# Editing a minibinder against a bacterial molybdopterin synthase sulfur carrier subunit

Target, the molybdopterin synthase sulfur carrier subunit: MIKIQFFASLRERLGQAKMNVEYNGELTVEALKQQLLTRGEDWQALSGNNVLCALNQSICKPDTIINDGDEIAFFPPVTGG

Starting binder, 77 residues: SEEESESEEAYEIAAFIIQILRSAKDAAIEAKDKDGMRYLLRVIKNNEDMIAKASPKLLKQIKKLAKELKKALKKLD

In silico complex, binder last:
């Protein structure tokens, strides 16, 4: 299982702070994000270029590889200047 | 010139991270999300060294976010 946390407007828009996803082999943070986008219109909040990612509480790049049992956090971009 | 460009890029990345973490802090406090606040404190702690290397000024800002989170958690307990 992969654990996912959502913060700020992502948490509010998705109506949940946490979810679990089944681990089915090698997958990057970006690939996980793309999977989540298929869930519906509210999930499009993850599509922004400036969505910050953390792997096990360390800020990471989208091409970072996820292993079974890892925790991913998504933070939406801040609107405005 | 190259050193300046690399240093400016590091500063911009750190400032971007702080901006996002500040927004997440405000939302977590408003929602009274204690688990989210604790998670944010751990993110701040794990990334303080990166922020400090980019700028002592930005280190001060991220420590202020941590202080506000700790204060809010205490108030909810």
């Amino acid at each position: 299982m992969i654990k996912i946390q959502f913060f700020a407007s992502l948490r509010e828009r998705l109506g949940q702070a946490k979810m679990n996803v089944e681990y089915n082999g090698e997958l990057t943070v970006e690939a996980l994000k793309q999977q989540l986008l298929t869930r519906g219109e509210d999930w499009q909040a993850l599509s922004g270029n400036n969505v910050l990612c953390a792997l096990n509480q360390s800020i990471c790049k989208p091409d970072t590889i996820i292993n079974d049992g890892d925790e991913i956090a998504f933070f939406p971009p801040v609107t405005g200047g | 010139s190259e050193e300046e460009s690399e240093s400016e890029e590091a500063y911009e990345i750190a400032a971007f991270i702080i901006q996002i973490l500040r927004s997440a802090k405000d939302a977590a406090i408003e929602a009274k999300d204690k688990d989210g606040m604790r998670y944010l404190l751990r993110v701040i702690k794990n990334n303080e060294d990166m922020i400090a290397k980019a700028s002592p000024k930005l280190l001060k800002q991220i420590k202020k976010l941590a202080k506000e989170l700790k204060k809010a958690l205490k108030k909810l307990d």

The site on the target centres on a hydrophobic patch formed by the strand residues Phe7, Leu52, Ala54 and Phe75. Loops border it with Ala8, Asn50, Asn56 through Ile59, and Pro76 through Val78. Polar side chains lie around the edge, including Gln5, Arg11 and Lys18.

The starting binder covers this patch with two helices. The first sets Ile17, Ile20, Leu21 and Ala24 against target Leu52, Ile59, Phe75 and Phe7. The second brings Tyr39 and Leu40 to target Phe7 and runs past target Gln57. Binder Asp33 and Asp35 form salt bridges with target Arg11 and Lys18, respectively.

All structures and binding outcomes here come from computation, and none is measured. Each mutant is made from and compared with the parent, meaning the best design up to that point.

## 1. Leu21Val

If Leu21Val is made, the binder is predicted to bind the target worse. In the parent, Leu21 on the first helix rests against target Phe75. The mutant has no reliable modelled pose, so its contacts are unknown. Valine is shorter than leucine and less at home in a helix, and either difference could matter. The parent is kept.

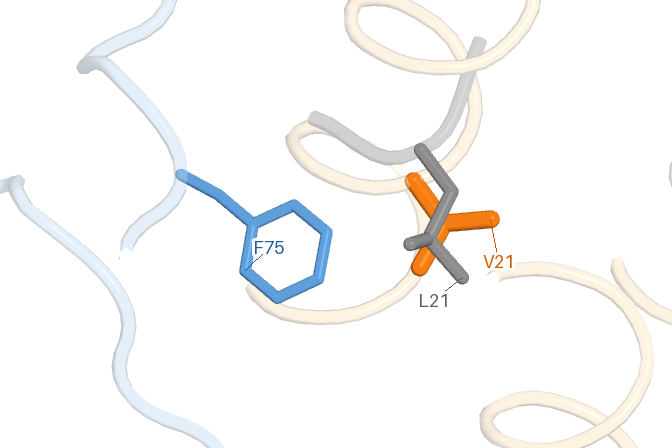
Leu21Val beside target Phe75, with the old side chain in gray, the new one in orange and target residues in blue. Throughout, dashed lines are the polar contacts of just the one model drawn; the text follows the consensus of the predictions, so the two can differ.

## 2. Arg42Asn

The Arg42Asn mutant is computed to bind about as strongly as the parent. Arg42, on the binder's second helix, lies against target Gln57, and asparagine does the same. This contact appears to need neither a long side chain nor a positive charge. The edit is not carried forward.

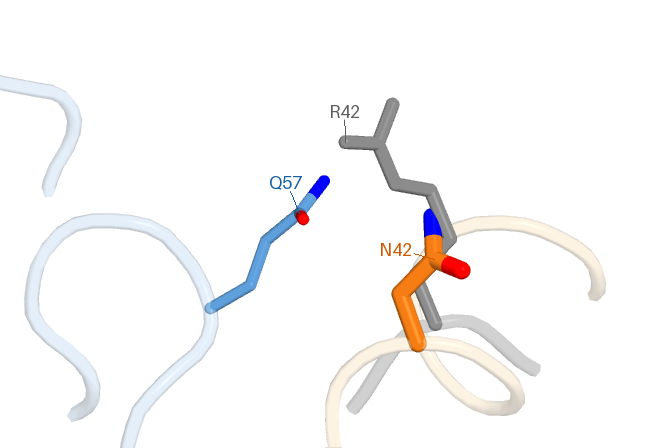
Arg42Asn next to target Gln57.

## 3. Leu40Ile

Introducing Leu40Ile leaves the predicted affinity essentially unchanged. Leu40, on the binder's second helix, touches the rings of target Phe7 and Phe75, whereas isoleucine only grazes Phase75's position on the strand. The thinner packing carries no evident cost, which the contacts do not explain. Leucine stays.

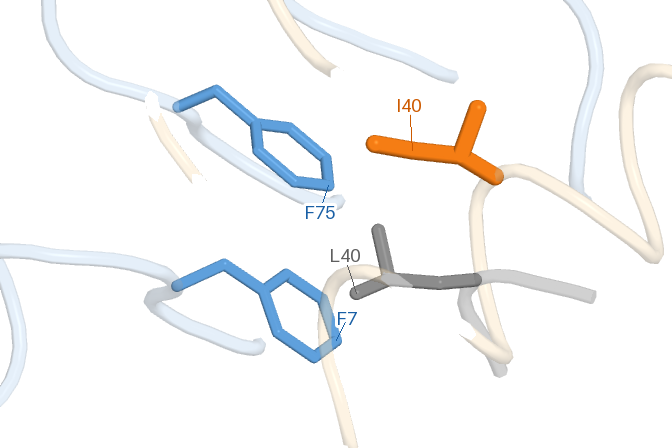
Leu40Ile with target Phe7 and Phe75.

## 4. Ser23Tyr/Ala24Asn

Once Ser23Tyr/Ala24Asn is made, the binder is expected to grip the target more tightly than the parent does. Both positions are on the first helix. Ser23 only brushes target Ala8 and Val78, but tyrosine lies against both and against Pro76 and Pro77. Ala24 touches target Phe7 and Phe75. Asparagine keeps the Phe75 contact and hydrogen bonds to the backbone of target Pro76.

Elsewhere, binder Leu21 trades target Phe75 for Leu52, binder Tyr39 reaches Phe75, and the salt bridge from binder Asp35 to target Lys18 is lost. Aromatic rings pack well on prolines, and an amide can satisfy an exposed backbone carbonyl, so either edit could be helping. The pair is carried forward as the new parent.

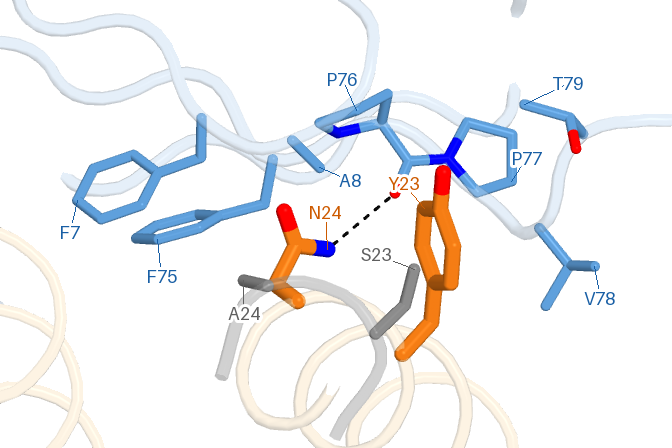
Ser23Tyr/Ala24Asn among target Phe7, Ala8 and Phe75 through Thr79.

## 5. Ile17Leu/Tyr23His/Arg42Leu

Variant Ile17Leu/Tyr23His/Arg42Leu is predicted to be strongly affinity-lowering. In the parent, binder Ile17 sits on target Leu52 and Ile59, Tyr23 covers Ala8 and the proline loop, and Arg42 meets Gln57. The mutant cannot be placed on the target with confidence. Histidine offers a smaller, more polar ring, and the leucines alter the shape at 17 and remove the charge at 42, but the blame cannot be divided. All three edits are dropped.

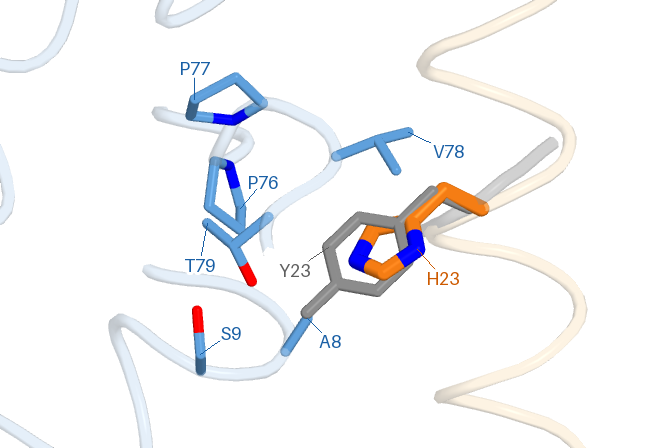
Tyr23His near target Ala8, Ser9 and Pro76 through Thr79.

## 6. Ile17Lys/Tyr39Trp

With Ile17Lys/Tyr39Trp, the binder is expected to bind far worse. Binder Ile17 normally contacts target Leu52 and Ile59, while Tyr39 spreads across target Gln5, Phe7, Gln57, Glu71, Ala73 and Phe75. Again, no dependable pose emerges. Lysine would bring a charge to a hydrophobic spot, and tryptophan may be too bulky for the space at 39. Either could be responsible, and the parent stands.

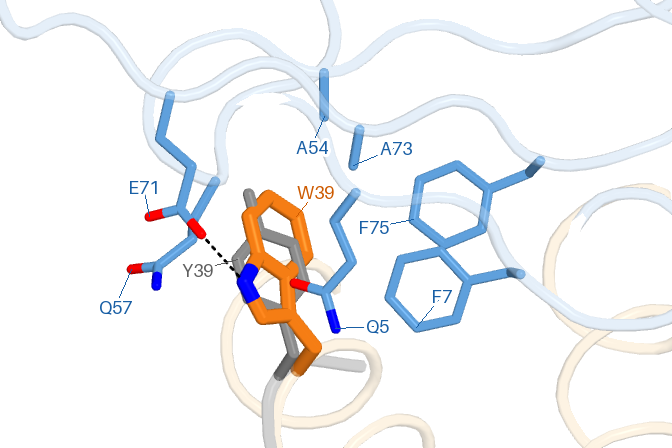
Tyr39Trp amid target Gln5, Phe7, Ala54, Gln57, Glu71, Ala73 and Phe75.

## 7. Gly36Ala

The Gly36Ala mutant is modelled as binding more strongly than the parent. Gly36, on the binder's second helix, is scarcely in contact with target Phe7, and alanine's methyl group settles against it. Binder Tyr39 also gains a hydrogen bond to target Glu71, and binder Val43 reaches target Phe75. The methyl probably fills a small gap, and alanine may also steady the helix, since it favors that conformation much more than glycine does. This mutant becomes the parent.

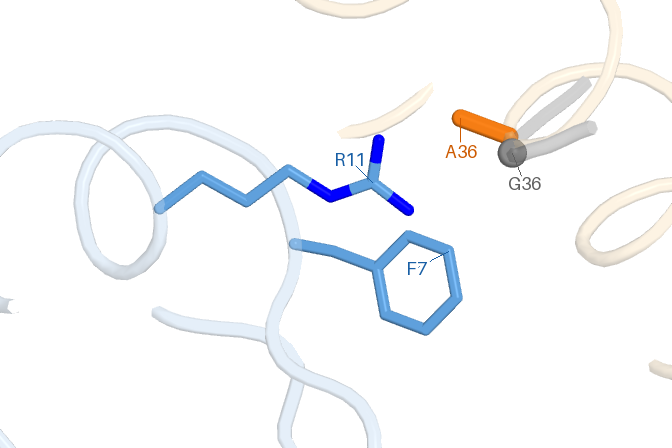
Gly36Ala with target Phe7 and Arg11.

## 8. Ile20Met

Introducing Ile20Met sharply decreases the predicted affinity. Ile20, on the binder's first helix, sits in the middle of the interface against target Leu52, Phe75 and Pro77. With methionine there, the complex has no trustworthy pose. Both residues are hydrophobic, so shape is the likelier problem: a long, unbranched chain may not fit where a compact, branched one does. The edit is discarded.

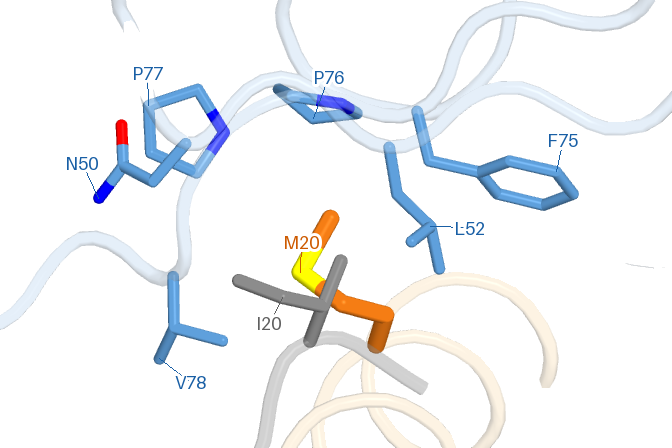
Ile20Met surrounded by target Asn50, Leu52 and Phe75 through Val78.

## 9. Ile20Thr/Asn24Ser/Ala52Gly

Once Ile20Thr/Asn24Ser/Ala52Gly is made, the predicted grip on the target is much looser than the parent's. The binder shifts, and Thr20 retains only target Leu52 from isoleucine's contacts. Ser24 touches target Leu52 and Phase75's ring but lacks asparagine's hydrogen bond to Pro76. Binder position 52, on the second helix, has no lasting target contact as either alanine or glycine.

In the shifted pose, binder Ala31 and Asp33 engage target Ala8. Meanwhile, binder Phe16 leaves target Asn50, and binder Ile17 and Leu21 leave target Leu52. The missing hydrogen bond or a more flexible helix could contribute, but this mutant isolates none of its edits. The parent is retained.

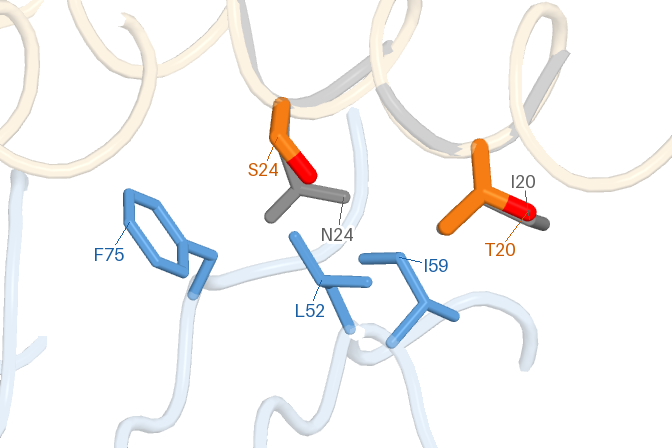
Ile20Thr/Asn24Ser near target Leu52, Ile59 and Phe75, with the old binder laid onto the new pose.

## 10. Asn46Asp

Variant Asn46Asp is computed to lower affinity greatly. Asn46, on the binder's second helix, hydrogen bonds to the backbone of target Gln57, and the mutant yields no credible pose. Aspartate is almost the same shape as asparagine, but it is negatively charged and cannot donate a hydrogen bond. A plausible reading is that this target loop presents carbonyl oxygens that want a donor. The edit is not kept.

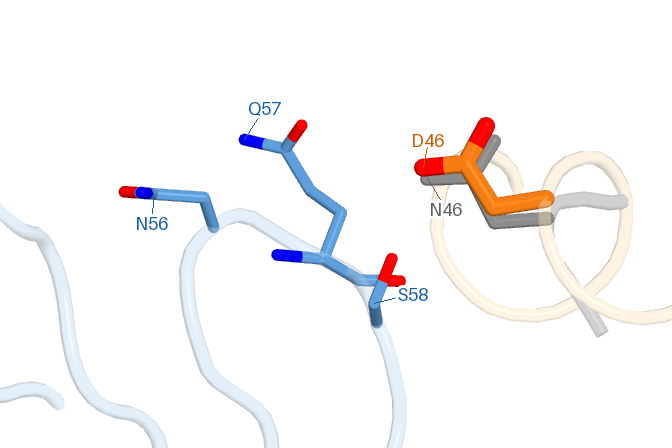
Asn46Asp beside target Asn56, Gln57 and Ser58.

## 11. Tyr39Thr/Arg42Lys/Asn46Lys

If Tyr39Thr/Arg42Lys/Asn46Lys is made, the binder is predicted to bind better. All three edits lie on the second helix. Threonine gives up tyrosine's broad coverage and its hydrogen bond to target Glu71, but it still touches target Gln5 and Phe7 and now hydrogen bonds to Gln5. Lys42 rests on target Gln57 as arginine does. Lys46 also lies along Gln57, and the backbone hydrogen bond from this position moves from target Gln57 to Asn56.

The salt bridge between binder Asp35 and target Lys18 returns, and binder Leu40 gains contact with target Phe7. Lysine fits the idea that position 46 needs a donor, and a large ring at 39 is evidently dispensable in this combination. No single edit can be credited, and all three enter the new parent.

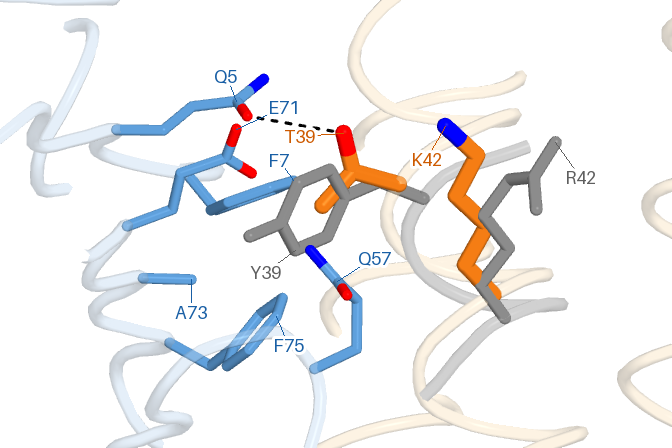
Tyr39Thr/Arg42Lys with target Gln5, Phe7, Gln57, Glu71, Ala73 and Phe75.

## 12. Ile20Thr

The Ile20Thr mutant is expected to bind more strongly than the parent. Threonine keeps isoleucine's contacts with target Leu52 and Phe75 and lets go of Pro77, while neighbouring binder Gln19 comes to rest on target Val78. Threonine is branched like isoleucine but smaller, so it may let the first helix sit more comfortably. That reading also fits the poor result with methionine.

The same edit is part of mutant 9, which has two other edits and an earlier parent. A combination can therefore fare badly while containing an edit that helps in another setting. Thr20 is carried forward.

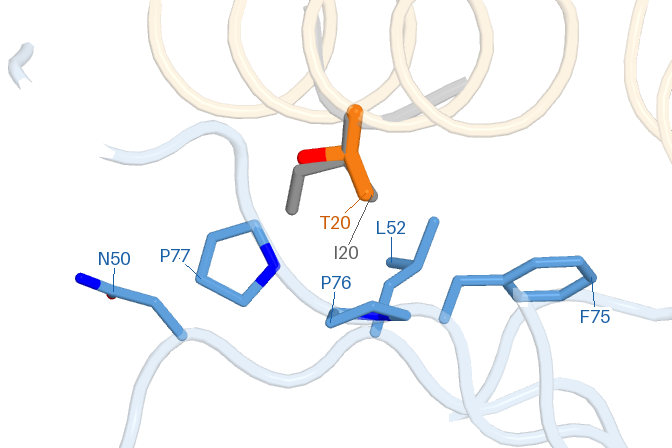
Ile20Thr among target Asn50, Leu52, Phe75, Pro76 and Pro77.

## 13. Glu30Arg

Introducing Glu30Arg leaves the computed affinity about where it is. Neither side chain at this position on the binder's first helix makes a persistent contact with the target, which probably explains why reversing the charge matters so little. The parent remains in place.

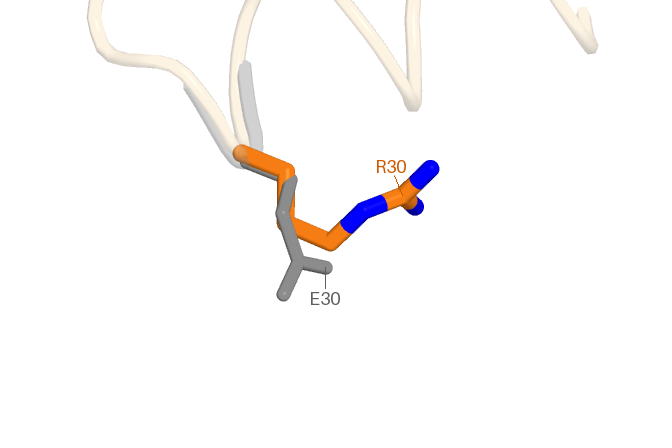
Glu30Arg, with no target residue close enough to be drawn.

## 14. Ala31Asp

Once Ala31Asp is made, the binder is predicted to hold the target about as tightly as the parent does. Ala31, on the first helix, only skims target Arg11. Aspartate forms a salt bridge with that arginine but also comes close to the like charge of target Glu12. Binder Lys42 also picks up contact with target Gln57. The attraction and repulsion may offset each other, and exposed salt bridges often add little. The edit is not adopted.

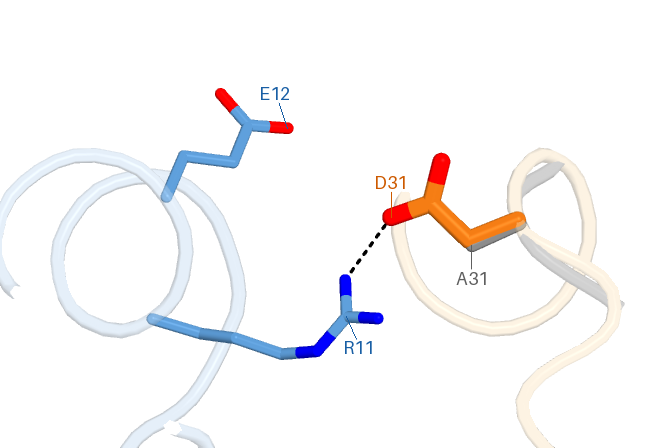
Ala31Asp next to target Arg11 and Glu12.

## 15. Ile13Trp/Ile18Val/Gln19Arg

Variant Ile13Trp/Ile18Val/Gln19Arg is predicted to be affinity-preserving. On the first helix, Ile13 has no regular target contact, whereas tryptophan reaches target Leu52 and Ile59. Position 18 stays clear of the target with either residue, and Arg19 loses glutamine's contact with target Val78. Binder Phe16 gains target Leu52, and binder Leu21 gains target Phe75. The gains and the loss may balance, or all may be minor. The parent is unchanged.

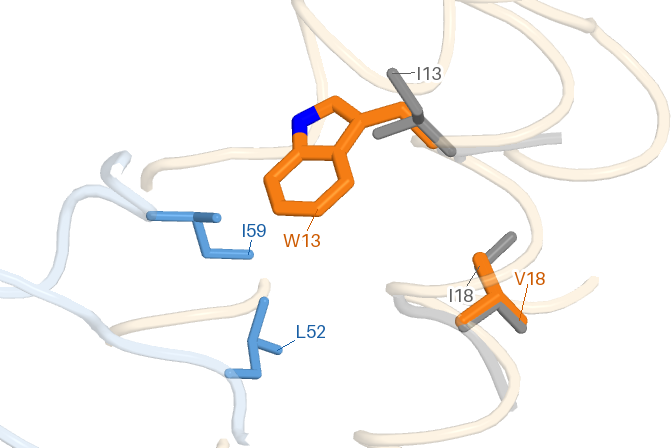
Ile13Trp/Ile18Val with target Leu52 and Ile59.

## 16. Leu21Phe/Tyr23Leu/Lys46Tyr

If Leu21Phe/Tyr23Leu/Lys46Tyr is made, the binder is expected to bind far worse. Phe21 adds target Ile59 to leucine's contact with Leu52. Leu23 touches only target Val78, giving up tyrosine's hold on Ala8, Pro76 and Pro77. Tyr46 lies on target Gln57 and Ser58 without lysine's hydrogen bond to the Asn56 backbone.

Binder Ile17 also loses target Ile59, and the hydrogen bonds from binder Asn24 to target Pro76 and from binder Asp35 to target Gln5 disappear. A weaker hold on both target loops is a plausible cause, though the edits cannot be separated. None is kept.

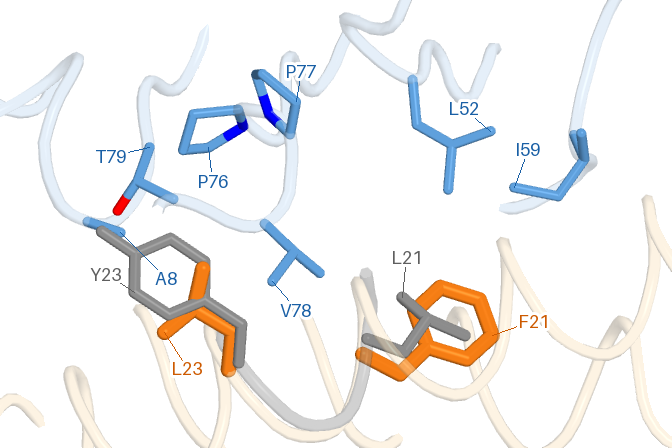
Leu21Phe/Tyr23Leu with target Ala8, Leu52, Ile59 and Pro76 through Thr79.

## The best design and what the target wants

The best design is mutant 12, which is predicted to bind far better than the starting binder and has a confidently modelled interface. It carries Ile20Thr/Ser23Tyr/Ala24Asn/Gly36Ala/Tyr39Thr/Arg42Lys/Asn46Lys.

Final sequence: SEEESESEEAYEIAAFIIQTLRYNKDAAIEAKDKDAMRTLLKVIKKNEDMIAKASPKLLKQIKKLAKELKKALKKLD

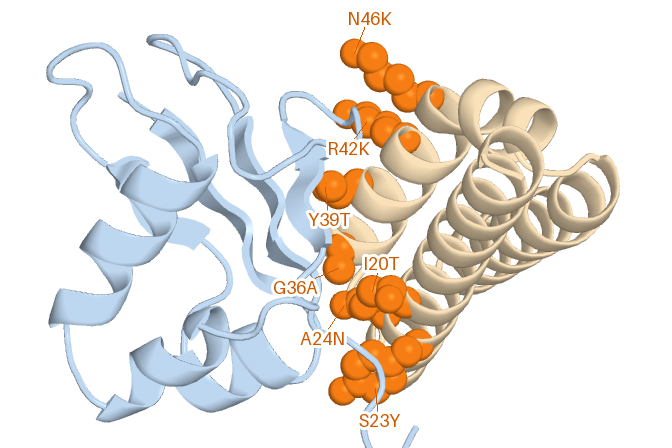
The final complex, with the target in pale blue, the binder in pale orange and side chains that differ from the start as orange spheres.

The predictions favor modestly sized side chains over the target's hydrophobic patch. Binder Ile17, Leu21, Leu40 and Val43 together cover target Phe7, Leu52, Ile59 and Phe75. The clearest evidence, from single edits, supports a small branched threonine at binder position 20 and an alanine at 36.

Around the patch, the favored design has an aromatic ring at 23 against the target's Pro76 to Val78 loop, and hydrogen bond donors at 24 and 46 for the backbone of target Pro76 and Asn56. Binder Thr39 bonds to target Gln5, and binder Asn47 to the backbone of target Gln57 and Ile59. The support for positions 23, 24 and 39 comes from combined edits. Binder Asp33 and Asp35 pair with target Arg11 and Lys18.

The predictions argue against methionine at 20, valine at 21 and aspartate at 46. Replacing Ile17 or Tyr23 also looks risky, although those replacements appear only alongside other edits. Binder positions 30, 31, 40 and 42 tolerate the single edits tried, and an extra salt bridge or more hydrophobic contact at the rim does not by itself promise better predicted binding.